Side-chain changes in an antibody Fv against a Methanohalophilus MoaD/ThiS family protein

Target, a MoaD/ThiS family protein from Methanohalophilus: MAAKKVRLFANVREKAGTSEIEVNGDTVSEILDEIIAKYPNLEELIFEDGKKLRGYINILINGENIQHIEGTDSTITEKDEVAIFPPVSGG

Starting Fv: VH: QVQLVQSGAEVKKPGASVKVSCKAFGYDFTRYSIHWVRQAPGQGLEWVGWINPKKDIIRYAQKFQGRVTMTRDTSISTAYMELSRLRSDDTAVYYCARTNLDSPEALESWGQGTMVTVSS VL: DIQMTQSPSSVSASVGDRVTIACQASQYIYYNVNWYQQRPGKAPQLLIYAANYLGSGVPSRFSGSGSGTDFTLTINSLQPEDFATYYCQQSLSLPLTFGGGTKLEIK

Predicted structure:
């Protein structure tokens, strides 16, 4: 498995303390598990109870919403750019 | 600079097919989705479909399912949309557009549009 | 399908005016709205993404607001180049859908 770059935006960026992280994984599900293992404080921003993604979290592979691909089963290669786009606060 | 250049205007009779091309410049064509959006004269924008950068996922709006085919040729950085069994209400400008990496399916870069006129 | 209802369908305004354009989604879409400007004879151009983020190179007189089902595009201190048609677009689900457009005309 090759490391994947994940870009973090807005309050997810701020809670993580960085705008970009590297994690291992070949699917979105695996990437998220690694993110939470490295940054446990992101869990409450990204997930509801029971490990369900919050409805306002967009996870993008090269600008494409994973809900329009294969959801958390979507595959990721080292050439892909992954983004976690957070809630829009104040709106 | 990112640029999408589309094929020229087409005049077709009802029942024919049209294939519009969209050639990409200034970026890695295989990383970004291409969306197709049309606009009938004097009307608003209508999404036709989307092809992902690796051609392993394609989605069409239901009203075009069975009549539209989207393909791409990565060797020449070109996307194609083919619409068959044309009717007069398919008369529109057809745009290709590329997504941006930082936003949920925002269509950042657009081709100049291809007018397709369907008349008997 | 998610329908996007824009109002007004047209508006007349003068240079220097403040204009607001409304867009309402037929179901809850969080912040999943993009806004486009289309000048006559030209392709649309992205103005706002994710409800309130400014697109690259877009002047700060443009702003977006709203969440859930009700969204607004605001143009402060209207300029001559702003007379165009504006479209909202939802990005929550496929098919992507656009509002009917708002034509901004010079008074």

Binder residues carry H: for the heavy chain or L: for the light chain, and target residues have no prefix. Numbering is sequential along each chain and follows no antibody scheme. All structures and shifts in binding were computed, and none was checked by experiment.

The site combined hydrophobic residues such as F9, L60, I69 and F85 with a polar loop at N62 to E64, the helical H68 and a charged stretch at K79 to E81. In the starting model, the light chain covered G55, Y56, N58 and F85 to V88. The heavy chain reached R7, E64, I69 and E81, and both chains met H68. Each mutant was made from the running best and compared with it, beginning with the starting Fv.

1. L:L94P made the modelled interaction much weaker. This CDR-L3 leucine had rested against H68, and the mutant could not be placed reliably on the target. Proline restricts the backbone and removes its amide hydrogen, so it may have distorted the loop.

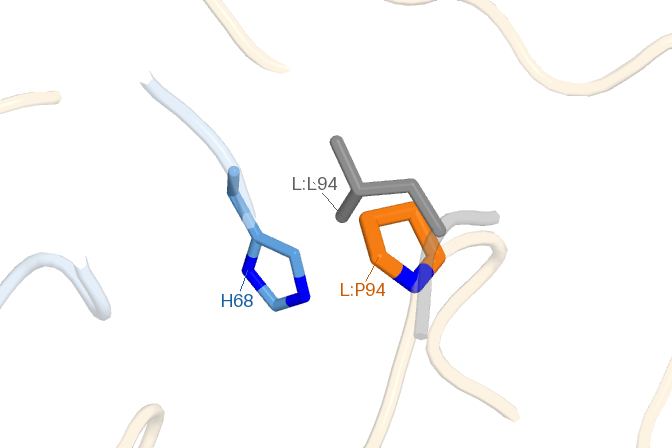
L:L94P is shown beside H68, with the old side chain gray, the new one orange and the target blue. Each close-up shows one of several predicted models, with close polar atoms joined by dashes; some don't hold up in repeat predictions, and the text doesn't count them.

2. H:E105W came out far behind in the prediction. The CDR-H3 glutamate had lain against E64 and H68, hydrogen-bonding to H68 and, backbone to backbone, to G63. No dependable binding geometry emerged with tryptophan, whose indole was probably too bulky for that space.

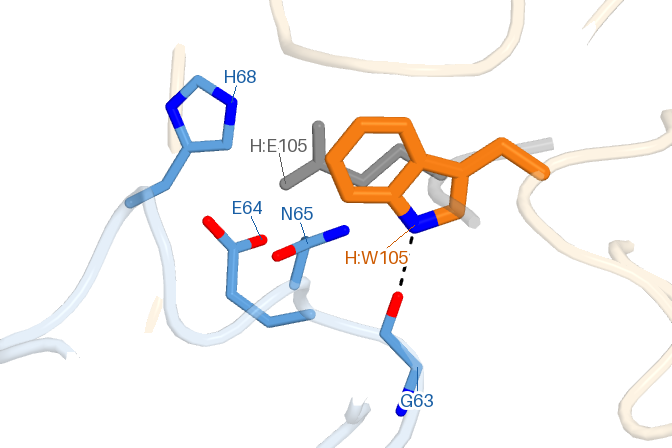
H:E105W is shown with G63, E64, N65 and H68.

3. For L:Y30R, the predicted effect was strongly negative. The tyrosine in CDR-L1 had packed against G55 and Y56, while the arginine mutant's position was uncertain. A flat ring may suit this surface better than a long, flexible cation.

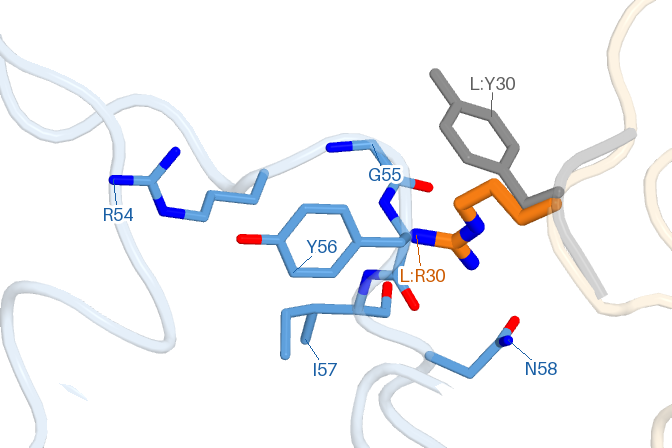
L:Y30R is overlaid on the earlier design's pose, near target residues R54 to N58.

4. H:R31D was predicted to weaken binding sharply. The CDR-H1 arginine had formed a salt bridge with E81. The mutant gave no trustworthy complex, but placing one carboxylate near another suggests repulsion, which could cost more than simply losing the bridge.

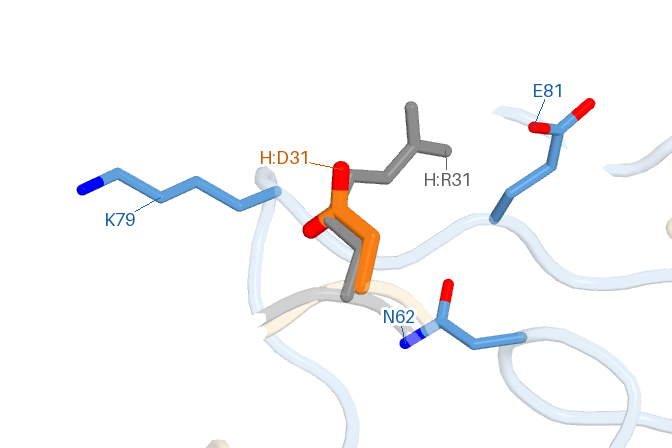
H:R31D is superimposed on the earlier design's pose, with N62, K79 and E81.

5. With H:L101Q, the modelled interaction got weaker. The leucine in CDR-H3 had sat against N62 and E81, and the glutamine's contacts could not be established. Even among polar neighbours, a nonpolar side chain can fill space without needing hydrogen-bond partners, which may have been leucine's advantage.

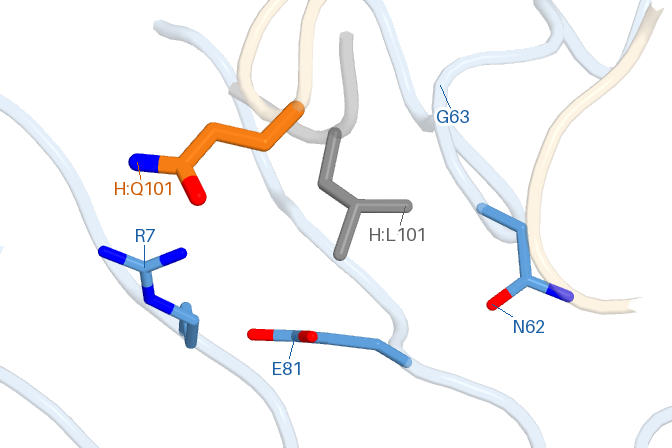
H:L101Q is laid onto the earlier design's pose, beside R7, N62, G63 and E81.

6. H:E105W+L:N52D had a large negative predicted effect. The pair replaced the glutamate that engaged G63, E64 and H68, along with a CDR-L2 asparagine that only grazed V88. No reliable complex was obtained. Tryptophan alone had already done badly and could account for the result, leaving the aspartate's role unknown.

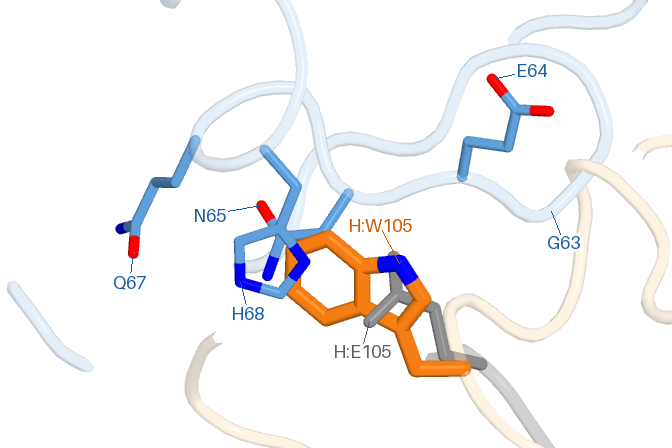
H:E105W from the double mutant is overlaid on the earlier design's pose, with G63, E64, N65, Q67 and H68.

7. L:L92T fell far behind in the prediction, and the starting Fv remained the running best. This CDR-L3 leucine had hydrogen-bonded to H68 through its backbone, and the mutant had no well-defined placement. Threonine could in principle make the same bond, so the contacts did not explain the loss.

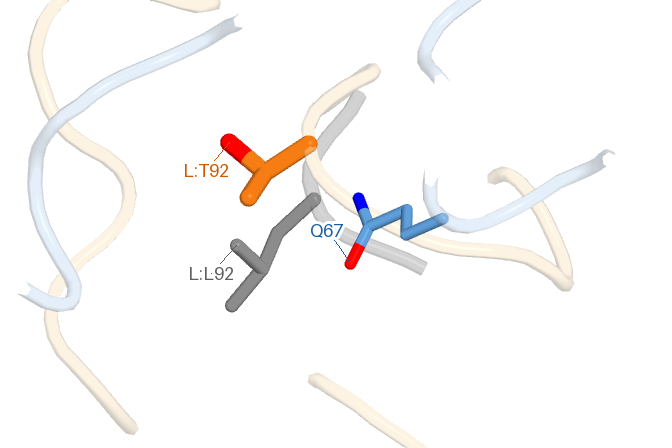
L:L92T is shown near Q67.

8. H:K54R was predicted to strengthen binding and became the running best. The CDR-H2 lysine had only brushed T77, whereas arginine formed a salt bridge with D80 and a hydrogen bond to the T75 backbone. Its broad guanidinium group can engage several acceptors at once, which likely explains the gain. Elsewhere, H:T99 picked up a hydrogen bond to E64.

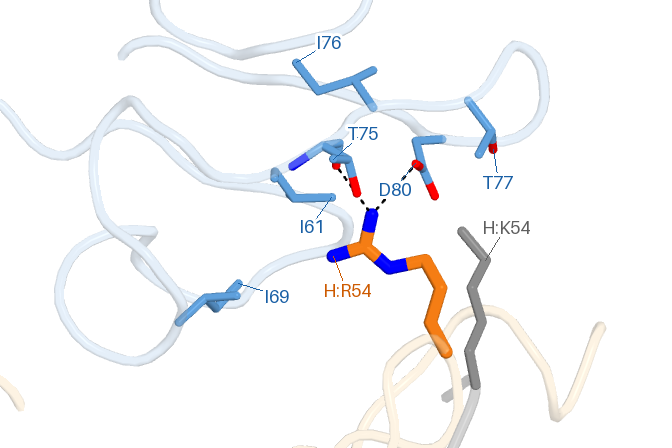
H:K54R is shown with I61, I69, T75, I76, T77 and D80.

9. H:E105G came out ahead in the prediction and was carried forward with H:K54R. In the running best, the glutamate had hydrogen-bonded to H68 and the backbones of G63 and N65, but it also held its negative charge close to E64. Glycine made only marginal contact with L60 and G63. Relief of repulsion or crowding seems to have outweighed the lost bonds, which would also fit tryptophan's poor showing. Meanwhile, H:R31 exchanged a hydrogen bond to the K79 backbone for one to T77.

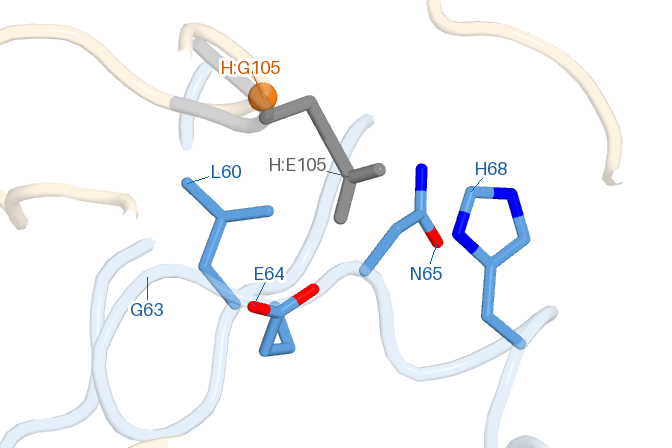
H:E105G is shown among L60, G63, E64, N65 and H68.

10. The predicted effect of H:Y32D was negative. The CDR-H1 tyrosine had leaned on N62 and hydrogen-bonded to E81, while aspartate scarcely reached N62. It was probably too short, and it brought another acid toward D80 and E81. The neighbours shifted too: H:R31 left T77 and D80 for E81, H:S33 lost its packing against E64, and H:R59 gained a bond to the I69 backbone.

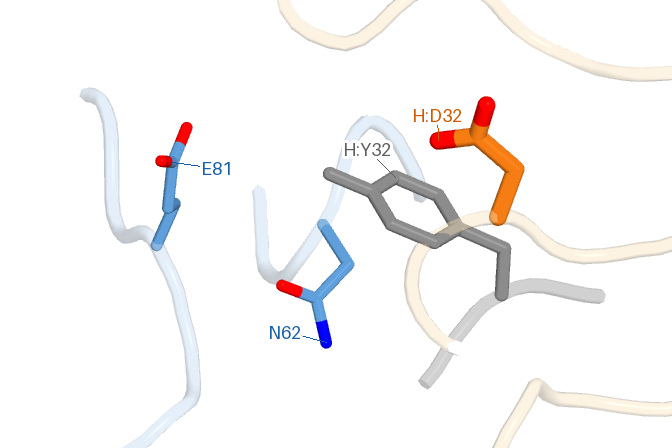
H:Y32D is shown beside N62 and E81.

11. H:R59L+H:L101E left the modelled interaction much weaker. H:R59 in CDR-H2 had been at the fringe of H68 and I69, while H:L101 now packed against R7 and E81. The mutant could not be positioned with confidence. Glutamate next to E81 is the likelier culprit, given the earlier result with glutamine, but neither change was tested alone.

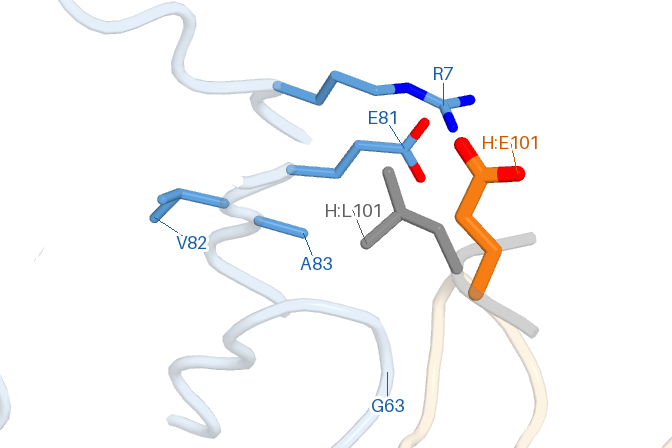
H:L101E is superimposed on the earlier design's pose, with R7, G63, E81, V82 and A83.

12. H:T99L+H:G105S came out about level in the prediction and was not kept. In CDR-H3, leucine packed against G63 and E64 but gave up threonine's hydrogen bonds to them. Serine added a main-chain bond to G63, which glycine had hardly touched. L:S91 gained a backbone bond to H68, while H:R31 lost its links to T77 and D80 and H:S33 its packing against E64. These gains and losses may have cancelled.

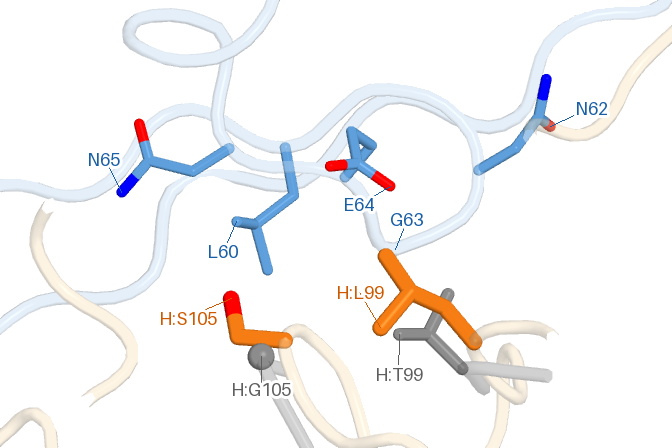
H:T99L+H:G105S is shown with L60 and N62 to N65.

13. L:S91H was predicted to weaken binding. The CDR-L3 serine had made only glancing contact with H68, whereas histidine hydrogen-bonded to it through the binder's backbone, and H:W50 gained packing against I69. Across the interface, H:R31 lost its bonds to T77 and D80. The larger residue may have shifted the Fv's fit, but the contacts gave no clear explanation.

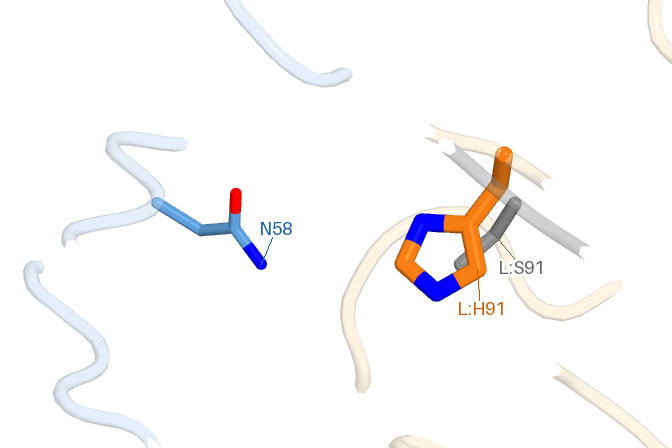
L:S91H is shown near N58.

14. H:R31S left predicted binding essentially unchanged, so the running best stood. Serine kept the backbone hydrogen bond to N62 but lacked arginine's bond to T77, packing against K79 and salt bridge with D80. A new salt bridge between H:D28 and K79 may have compensated. Position H:31 therefore seemed not to need a positive charge.

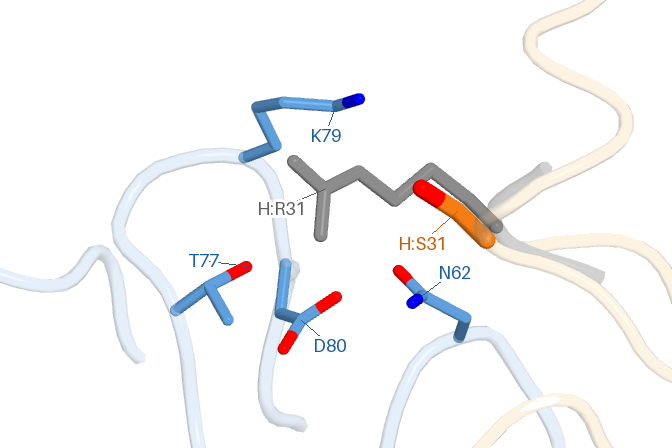
H:R31S is shown with N62, T77, K79 and D80.

15. With H:R31L+H:K55H, the modelled interaction got stronger, and both changes joined the running best. Leucine retained the backbone bond to N62 and the packing against K79, while losing the polar links to T77 and D80. In CDR-H2, lysine had only skimmed T75, but histidine settled against I61 and I69 and hydrogen-bonded to the T75 backbone. A compact ring with a hydrogen-bond donor plausibly suits that mixed surface, although neither change was isolated. Elsewhere, H:R54 gained packing against D80, H:D102 met F9 and L:Y31 bonded to the P86 backbone, while L:Y53 lost its packing against V88.

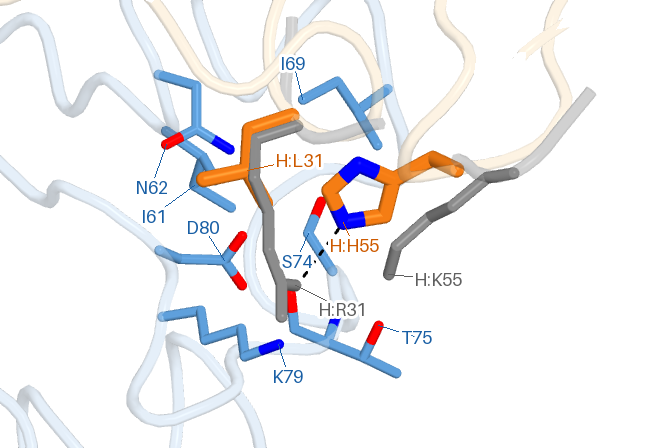
H:R31L+H:K55H is shown with I61, N62, I69, S74, T75, K79 and D80.

16. H:H55K+L:L94P finished far behind in the prediction. Lysine made a salt bridge with E70 in place of histidine's contacts with I61, I69 and T75. Proline still lay against H68, as leucine had. H:T99 traded its bond to E64 for one to the N62 backbone, and the packing of H:R54 against D80 and H:D102 against F9 disappeared. Proline alone had been costly in the first mutant, so it probably contributed, but the lost histidine may have mattered too.

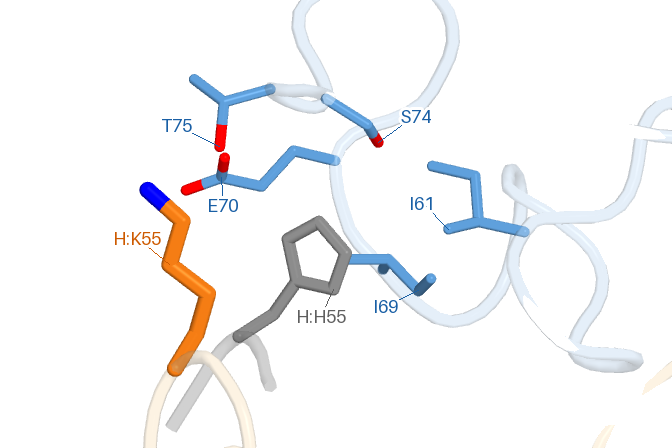
H:H55K is shown with I61, I69, E70, S74 and T75.

17. The predicted effect of L:Y30H was roughly neutral, and tyrosine was retained. Histidine covered G55 and Y56 as tyrosine had, although H:D102 lost its packing against F9. Set beside the arginine result, this suggests that a flat ring was the useful feature here.

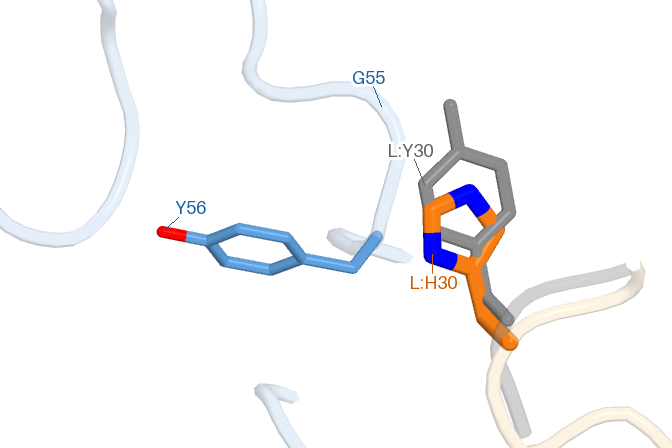
L:Y30H is shown beside G55 and Y56.

The best design overall was mutant 15, which carried H:R31L+H:K54R+H:K55H+H:E105G and an unchanged light chain. It came out far ahead of the starting Fv in the prediction, with a confidently modelled interface.

Final Fv: VH: QVQLVQSGAEVKKPGASVKVSCKAFGYDFTLYSIHWVRQAPGQGLEWVGWINPRHDIIRYAQKFQGRVTMTRDTSISTAYMELSRLRSDDTAVYYCARTNLDSPGALESWGQGTMVTVSS VL: DIQMTQSPSSVSASVGDRVTIACQASQYIYYNVNWYQQRPGKAPQLLIYAANYLGSGVPSRFSGSGSGTDFTLTINSLQPEDFATYYCQQSLSLPLTFGGGTKLEIK

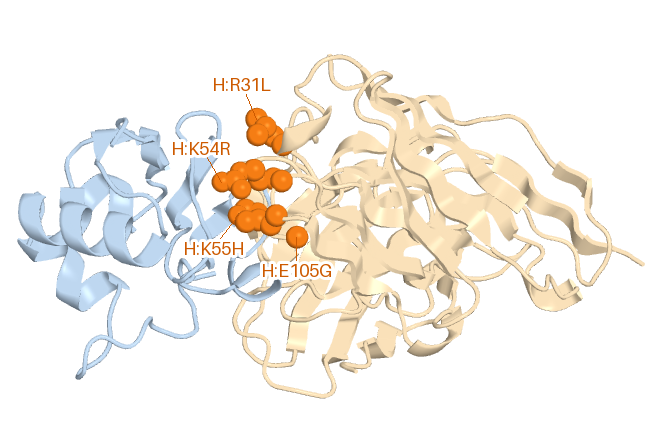
The whole final complex is shown with the target pale blue, the binder pale orange and the side chains that differ from the start as orange spheres.

Against this target, the predictions favored a CDR-H2 with arginine at H:54 to engage T75 and D80. Histidine at H:55, lying against I61 and I69, was favored together with leucine at H:31, a position that also tolerated serine. Near N62, E64 and E81, the preferred residues were tyrosine at H:32, nonpolar leucine at H:101 and something small and uncharged at H:105, where glycine had the clearest support.

On the light chain, the predictions favored a ring at L:30 over G55 and Y56, and a CDR-L3 that kept L:S91, L:L92 and L:L94 beside H68. L:Y31, L:Y49 and L:Y53 surrounded F85, and H:W50 covered E64 and H68, though none of these was varied. The changes to avoid were acids facing the E64 or D80 and E81 regions, bulk at H:105, polar replacements at H:101, arginine at L:30, histidine at L:91, threonine at L:92 and proline at L:94.